# Nanobody mutations at the surface of a cyclic nucleotide-binding domain-containing protein

The target is a cyclic nucleotide-binding domain-containing protein from Cytophagales.

Target sequence: MDLKKYILEEVKPQHSNAVLGVRRFQKGEYIYMPPTKPNEVFQMVSGVVKIGSYTIDGDEVCYDFLFRQEVFGNLSYLNGQFFEFAKAVTDCELTTYDLSFYKKIIVHDHLVSEWFNRMVVSRWCKVETKLFKICTLSPMDRILSLFQEMDQKIEDSNGKFIHLPSLMTDLEISQLTGLTRQTVAKLLKSYQRVYGMPLFKTKKIKSLNNQSLQK

Starting nanobody, numbered sequentially: QVQLVESGGSLVQPGGSLRLSCAASGRSFSIILMGWFRQAPGKEREFVAAIFWRSGIANYADSAKGRFTLSRDNTKNTVYLQMNSLKPDDTAVYYCAALVVLRLGGGPRFNLYWGQGTQVTVSS

Predicted starting complex, target first:
């Protein structure tokens, strides 16, 4: 289902500008972060967004990379237990849905409700599949499985094509595979020795704190 | 199992062109990446070019950039290496390689397969 098109053509809300919007973010900008409670649900149009949360020490932990029509945000079902950030990894464009409107339509419109339930089940199964891989695959097979999932060409909001794995750091790969950063680095180096090319064109991201003396 | 069959190796003059192909066949597999390595007499096998299967993005060794073009046909599980402006230093046995995932009852299994090689000779 193309939700934006369906809303405009079939639901026909009285004030479509009040319930639908478009937002653009530059690479590195946060769409939201705690403690902010956005009044919107977001859908990817172009580019890539990283979602995650924080350790007790305040370090970012990556949960997923979102692209192509994926929906994210806080529906407030968990009594304010929303400790997620969303950050633009590329220049991106998003469709926005008013939170109150979105929460009504996923319950009261039968077609949107079916679409939403299918999306929830799909995300549920994605988490179970990730757990299964962590429990059953060797460390290198987890990395290769992640590469197979991410081996896509995506378009950012400026029309630039990007190979999705090139956006991922060793730390993010480690968090998505349940490995240490050092194990990921070792295995990717070993892979490159055998195959002669990198799977992930990751750049080591120097912290601005190394240059600014802030950490 | 997966089998890789190369073809197209021959003798060519310096400055000439040659097109290699490699087809993957077997049951219950998907290709992750596929490409070409080469080995000259007395030297170690070296990377030439490979293509990431899902995205179609190709990568080249420095010695191949600008002269070689790698392409794929998804429907035939086949890669093609177009080699132009060939030099005597390009003389080698060219090996097709594919990293695949096998669909097995106990979960995915990732394996690297090699072809038998095809001889390319660049000589006057």
């Amino acid at each position: 289902m193309d939700l934006k098109k369906y809303i405009l053509e079939e639901v026909k809300p009285q004030h479509s500008n009040a319930v639908l919007g478009v937002r653009r973010f530059q690479k590195g900008e946060y769409i939201y972060m705690p403690p902010t409670k956005p009044n919107e649900v977001f859908q990817m149009v172009s580019g890539v967004v990283k979602i995650g949360s924080y350790t007790i020490d305040g370090d970012e932990v990556c949960y997923d990379f979102l692209f192509r029509q994926e929906v994210f945000g806080n529906l407030s079902y968990l009594n304010g237990q929303f400790f997620e950030f969303a950050k633009a990894v590329t220049d991106c464009e998003l469709t926005t849905y008013d939170l109150s409107f979105y929460k009504k339509i996923i319950v009261h419109d039968h077609l949107v409700s079916e679409w939403f339930n299918r999306m929830v089940v799909s995300r549920w199964c994605k988490v179970e599949t990730k757990l299964f891989k962590i429990c059953t695959l060797s460390p290198m097979d987890r990395i290769l499985s992640l590469f197979q999932e991410m081996d896509q060409k995506i378009e950012d909001s400026n029309g630039k094509f990007i190979h999705l794995p090139s956006l991922m750091t060793d730390l993010e790969i480690s968090q998505l595979t349940g490995l240490t950063r050092q194990t990921v680095a070792k295995l990717l180096k070993s892979y490159q020795r055998v195959y002669g090319m990198p799977l992930f064109k990751t750049k080591k991201i120097k912290s601005l704190n190394n240059q600014s003396l802030q950490k | 199992q997966v089998q890789l069959v190369e073809s197209g190796g021959s003798l060519v003059q310096p400055g000439g062109s040659l097109r290699l192909s490699c087809a993957a066949s077997g049951r219950s597999f998907s290709i992750i990446l596929m490409g070409w390595f080469r080995q000259a007499p007395g030297k170690e096998r070296e990377f030439v070019a490979a293509i990431f299967w899902r995205s179609g993005i190709a990568n080249y060794a420095d010695s191949a950039k600008g002269r070689f073009t790698l392409s794929r046909d998804n429907t035939k599980n086949t890669v093609y290496l177009q080699m132009n402006s060939l030099k005597p230093d390009d003389t080698a046995v060219y090996y097709c390689a594919a990293l695949v995932v096998l669909r097995l009852g106990g979960g995915p299994r990732f394996n690297l397969y090699w072809g038998q090689g095809t001889q390319v000779t660049v000589s006057s």

Every structure and binding effect described here is predicted by computation rather than measured.

## The CDR1 loop

Round 1. Is the nanobody predicted to bind better or worse with Ser30Pro?

Result: Worse, so the starting sequence remains the working design. Serine and proline both only graze the target's Gln148, and the contacts do not explain the drop.

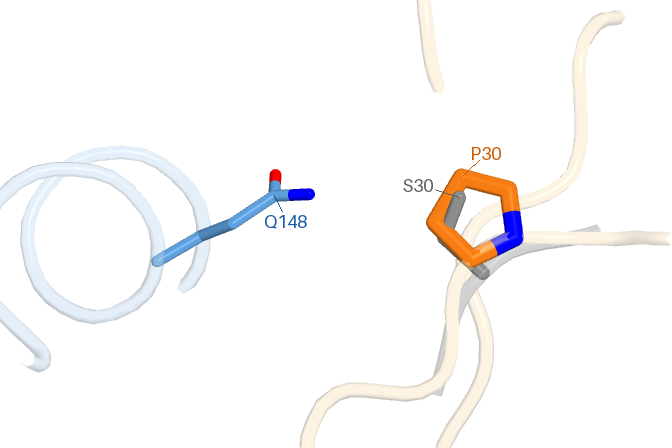
Ser30Pro beside Gln148, with the old side chain gray, the new one orange and target residues blue. Each close-up shows one of several predicted models, with close polar atoms joined by dashes; some don't hold up in repeat predictions, and the text doesn't count them.

## CDR2 and the other loops

Round 2. True or false: Phe52Leu leaves predicted binding about equal?

Result: False; it is computed to be far worse. Phe52 rests against the target's Phe147, His163, Met197 and Leu199, while the leucine variant cannot be placed reliably. This largely hydrophobic patch probably needs a broad aromatic ring.

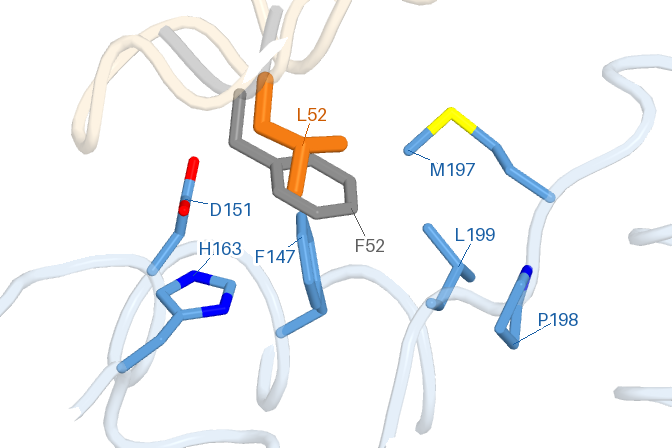
Phe52Leu among target residues Phe147, His163, Met197 and Leu199.

Round 3. A colleague expects Arg54Leu to weaken binding. Does the prediction agree?

Result: Yes, modelled binding drops. Arg54 hydrogen-bonds to the target backbone at Gln148 and Glu149. Leucine keeps the bond from its own backbone to the target's Asp151, but its nonpolar side chain can only pack, which likely explains the loss.

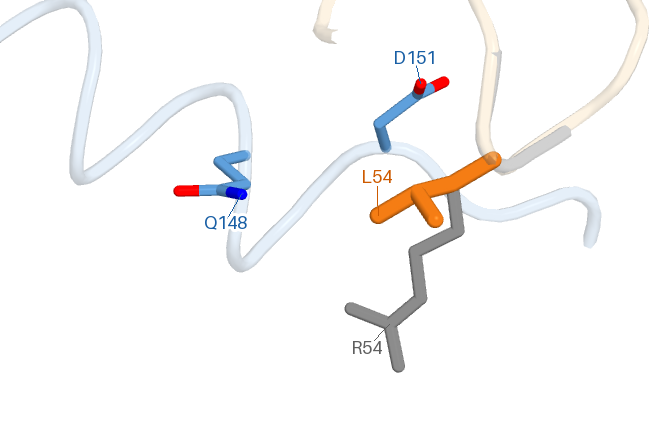
Arg54Leu near target Gln148 and Asp151, with the old binder laid onto the new pose.

Round 4. Does Trp53Phe lose or gain predicted affinity?

Result: It loses a great deal, and no dependable pose emerges. Trp53 merely brushes the target's Asp151, so direct contacts offer no explanation. Its larger ring might support the shape of CDR2.

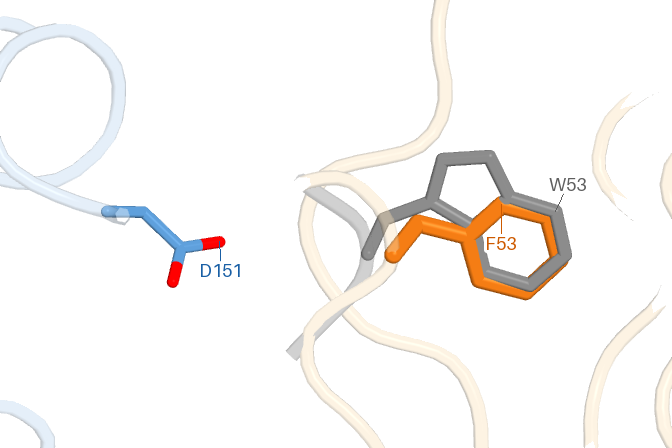
Trp53Phe near target Asp151, overlaid on the earlier pose.

Round 5. Should the combination Leu33Asn, Phe52Leu, Arg54Lys and Phe110Tyr be avoided?

Result: Yes, predicted binding falls sharply, leaving the pose uncertain. Beforehand, Leu33 in CDR1 lightly touches the target's Tyr191 and Leu199, and Phe110 in CDR3 lies against a target helix. Phe52Leu is damaging alone and could suffice, but the other mutations' shares are unknown.

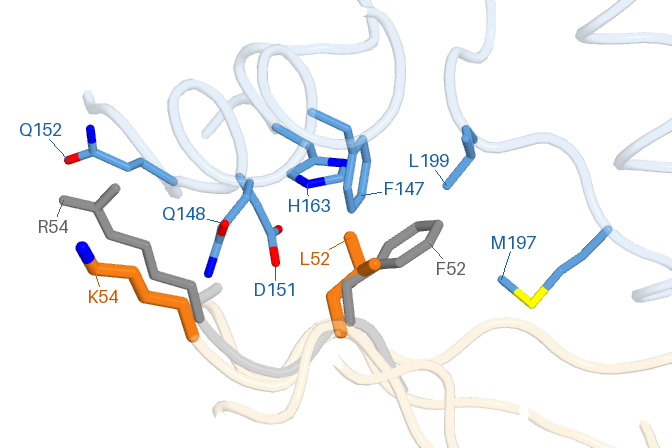
Phe52Leu and Arg54Lys near target Phe147, Gln148, Asp151 and His163, overlaid on the earlier pose.

Round 6. Is Ser55Asp expected to bind better or worse than the working design?

Result: Far worse, with no trustworthy pose. Ser55 hydrogen-bonds to the target's Asp151 through both backbone and side chain, and sits against Gln152 beside it. Aspartate plausibly crowds this spot and repels Asp151.

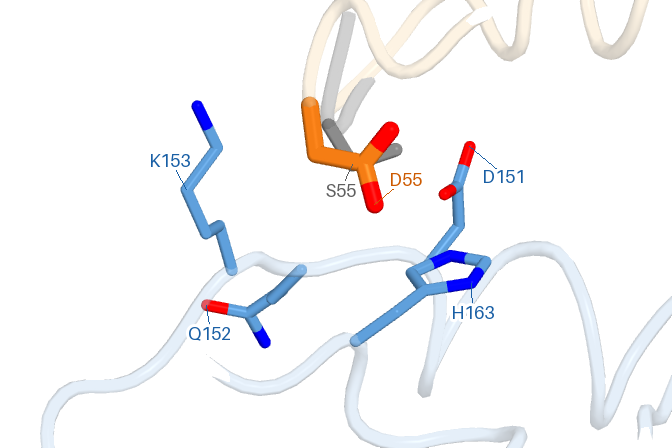
Ser55Asp near target Asp151, Gln152 and Lys153, overlaid on the earlier pose.

Round 7. True or false: Phe52Val with Ser55Tyr roughly matches the working design in predicted binding?

Result: False; the pair is predicted to be much weaker and has no settled placement. Valine removes the ring facing the target's Phe147, while tyrosine adds bulk beside its Asp151. Either could be responsible.

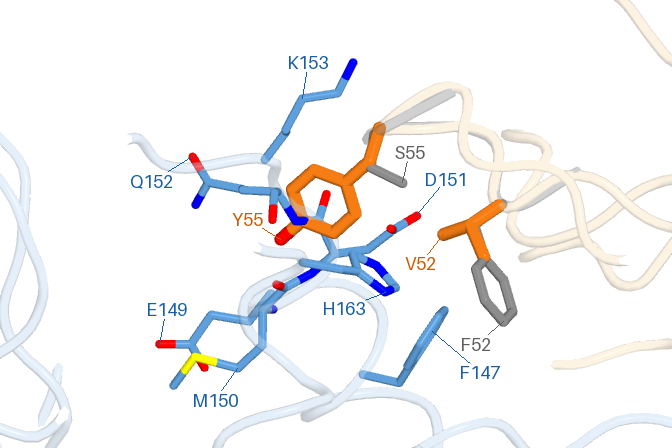
Phe52Val and Ser55Tyr near target Phe147, Asp151 and His163, overlaid on the earlier pose.

Round 8. A colleague thinks Phe52Tyr binds more poorly. Does the prediction agree?

Result: No, modelled binding strengthens, and Tyr52 enters the working design. The ring still meets the target's Phe147 and His163. Packing against target Met197 and Leu199 gives way to a hydrogen bond with the backbone of Pro198, suggesting a benefit from keeping the ring while adding a hydroxyl.

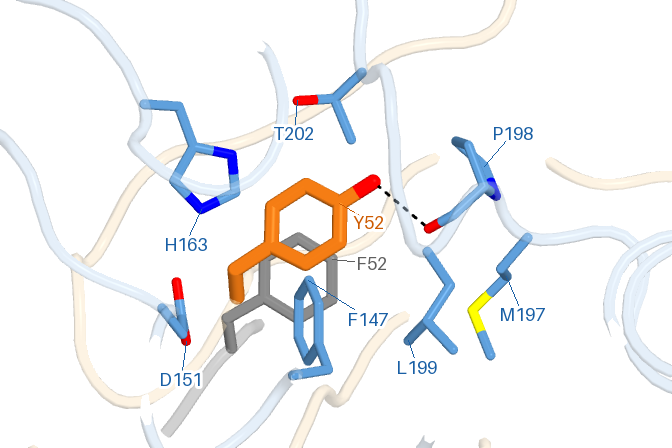
Phe52Tyr among target residues Phe147, His163, Met197 and Pro198.

## CDR3 on the helices, CDR2 by the target loops

Round 9. Do Leu99Ile and Leu112Asp together lose or gain predicted affinity?

Result: They gain, and both CDR3 mutations are carried forward. Leu99 meets only the target's Leu144 in the preceding model, whereas isoleucine also reaches Tyr191 and Tyr195. Asp112 retains leucine's packing against target Tyr195 and adds a hydrogen bond, a natural pairing of carboxylate and phenol. The binder's Ser55 also gains a backbone hydrogen bond to target Asp151. Neither mutation can be credited alone.

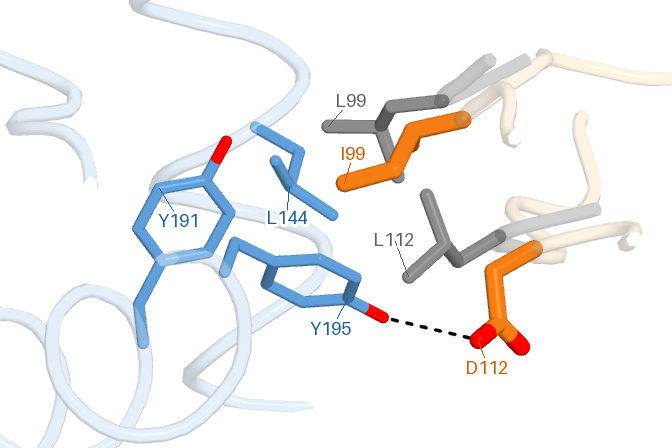
Leu99Ile and Leu112Asp beside target Leu144, Tyr191 and Tyr195.

Round 10. Should Ser55Arg be avoided?

Result: Yes, predicted binding drops steeply, and no reliable complex replaces the one in which serine bonds to the target's Asp151. A positive charge might seem suited to that aspartate, so size is the likelier problem.

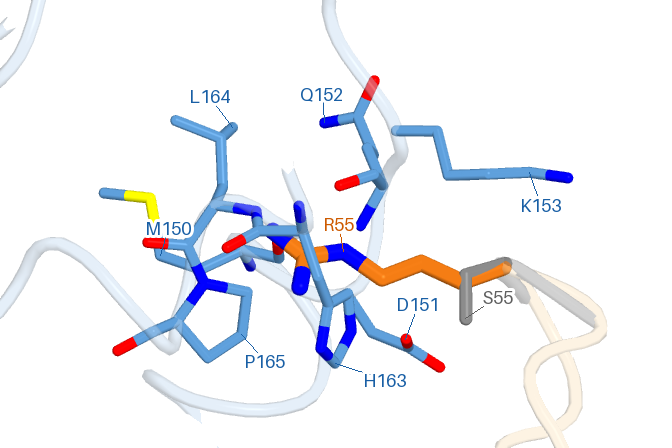
Ser55Arg near target Asp151, Gln152 and His163, overlaid on the earlier pose.

Round 11. Is Phe110Tyr predicted to bind better or worse?

Result: Neither; it is about the same, and Phe110 stays. Both rings lie against the target's helical Asp141, Leu144 and Ser145, and the added hydroxyl finds no hydrogen-bond partner on the target in this model.

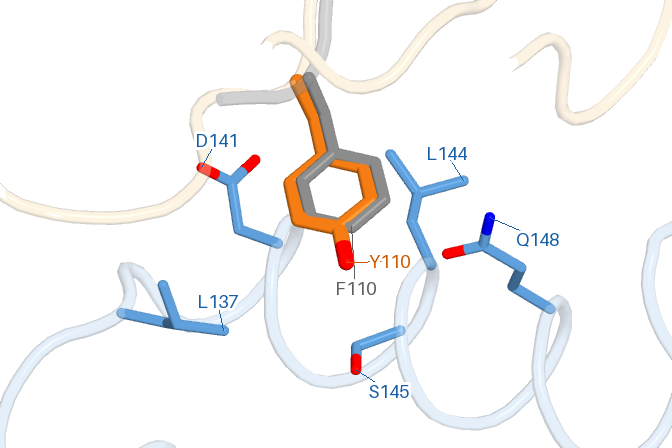
Phe110Tyr beside target Asp141, Leu144, Ser145 and Gln148.

Round 12. True or false: Tyr52Leu makes little difference to predicted binding?

Result: False; computed binding is far weaker. Leucine still touches the target's Phe147 and Met197 but loses His163 and the hydrogen bond to Pro198. The binder's Ser55 also loses a backbone bond to target Asp151, so the ring may help seat the whole loop.

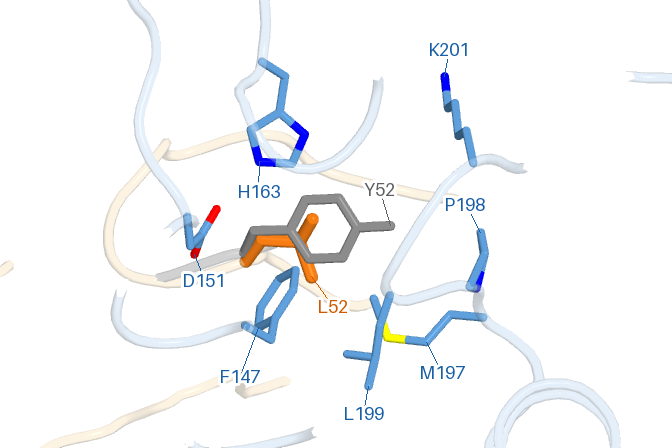
Tyr52Leu among target residues Phe147, His163, Met197 and Pro198.

Round 13. A colleague expects Ala50Glu, Arg54Asn, Ile57Val and Phe110Tyr together to weaken binding. Does the prediction agree?

Result: No, predicted binding improves, and all four join the working design. Glu50 meets the target's Met197, as alanine does. The shorter but still polar Asn54 keeps hydrogen bonds to target Gln148 and Asp151, giving up Glu149 and Gln152. Val57 retains target His163 but loses Lys153, and Tyr110 now hydrogen-bonds to target Gln148.

Elsewhere, the binder's Phe47 and Tyr52 lose contact with target Gly196 and Met197, respectively. The new hydrogen bond may help, but Phe110Tyr alone is neutral in round 11, so the gain belongs to the set.

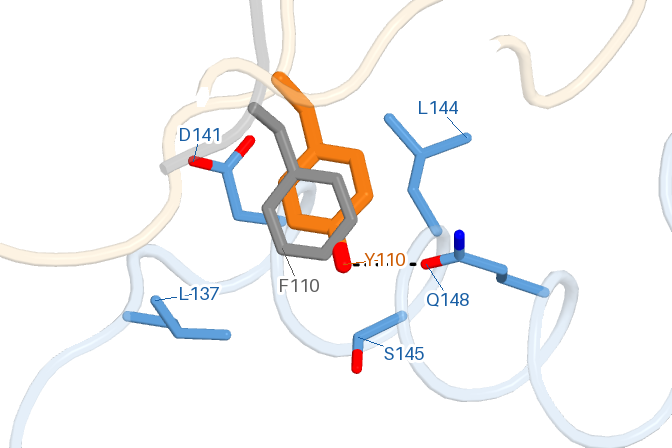
Phe110Tyr with target Leu137, Asp141, Leu144, Ser145 and Gln148.

Round 14. Does Ser55Lys lose or gain predicted affinity?

Result: It loses heavily, with no convincing pose. Like the other larger replacements, lysine probably cannot reproduce serine's close, hydrogen-bonded fit against the target's Asp151.

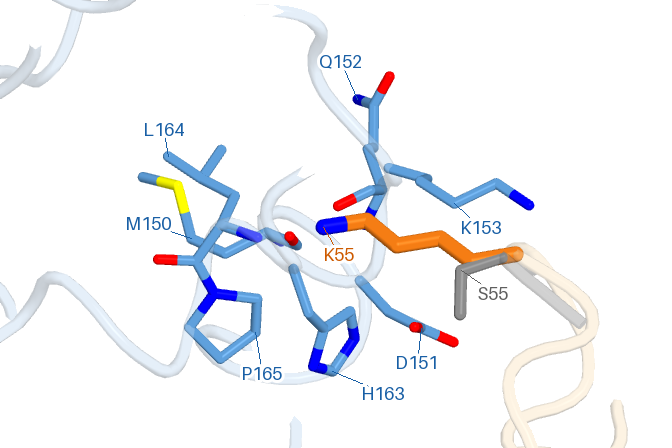
Ser55Lys near target Asp151, Gln152 and Lys153, overlaid on the earlier pose.

Round 15. Should Tyr52Lys be avoided?

Result: Yes, modelled binding is far worse and the placement is uncertain. Tyr52 now rests against the target's Phe147, Asp151 and His163. A flexible, charged chain is presumably a poor substitute for its flat ring.

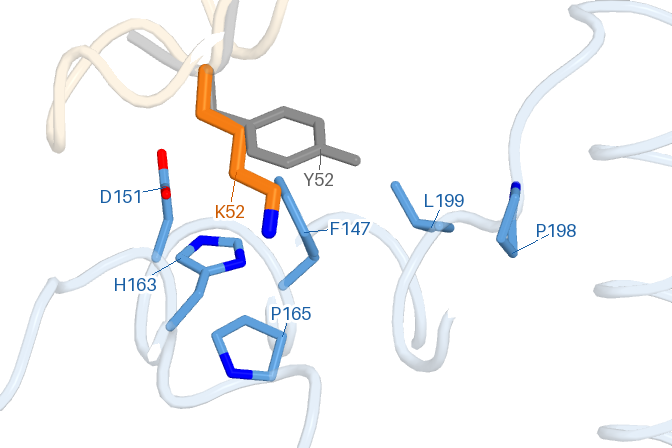
Tyr52Lys near target Phe147, Asp151 and His163, overlaid on the earlier pose.

Round 16. Is Asn59Met with Asp112Ile expected to bind better or worse?

Result: About the same, so neither is kept. Binder position 59 shifts from the target's Met197 to Lys201, and position 112 trades its hydrogen bond and packing with target Tyr195 for contact with Val194. Other contacts rearrange too: the binder's Leu33 gains target Tyr195, while its Tyr110 loses the bond to target Gln148. Gains and losses may cancel.

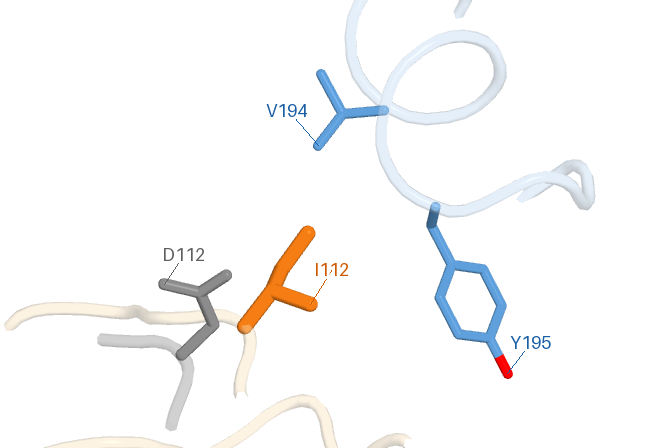
Asp112Ile beside target Val194 and Tyr195.

## The whole interface

The best design comes from round 13 and is predicted to bind far better than the start, with a confidently modelled interface. It carries Ala50Glu, Phe52Tyr, Arg54Asn, Ile57Val, Leu99Ile, Phe110Tyr and Leu112Asp.

Final sequence: QVQLVESGGSLVQPGGSLRLSCAASGRSFSIILMGWFRQAPGKEREFVAEIYWNSGVANYADSAKGRFTLSRDNTKNTVYLQMNSLKPDDTAVYYCAAIVVLRLGGGPRYNDYWGQGTQVTVSS

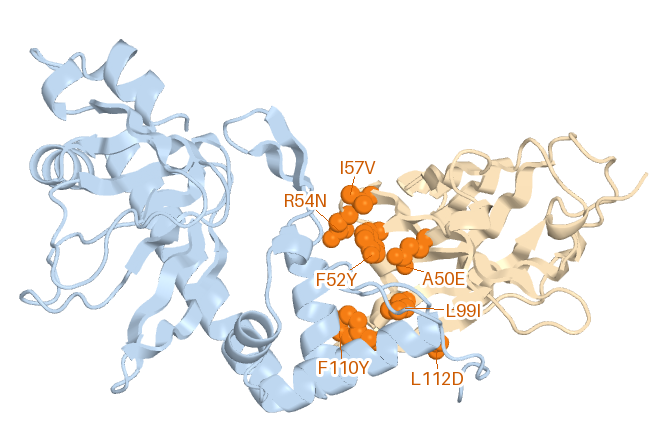
The final complex, with the target pale blue, the binder pale orange and side chains that differ from the start as orange spheres.

In CDR2, the predictions favor an aromatic ring at binder position 52, preferably tyrosine, against the target's Phe147 and His163. They also favor tryptophan at 53, a side chain at 54 that can hydrogen-bond to the target backbone, and a small serine at 55 beside target Asp151.

In CDR3, they favor Ile99 together with Asp112 around the target's Tyr195, although the aspartate's hydrogen bond appears replaceable. Either phenylalanine or tyrosine at binder position 110 suits the target helix bearing Leu144.

The changes they disfavor are proline at binder position 30, loss of the ring at 52, phenylalanine at 53, leucine at 54, and larger or charged side chains at 55.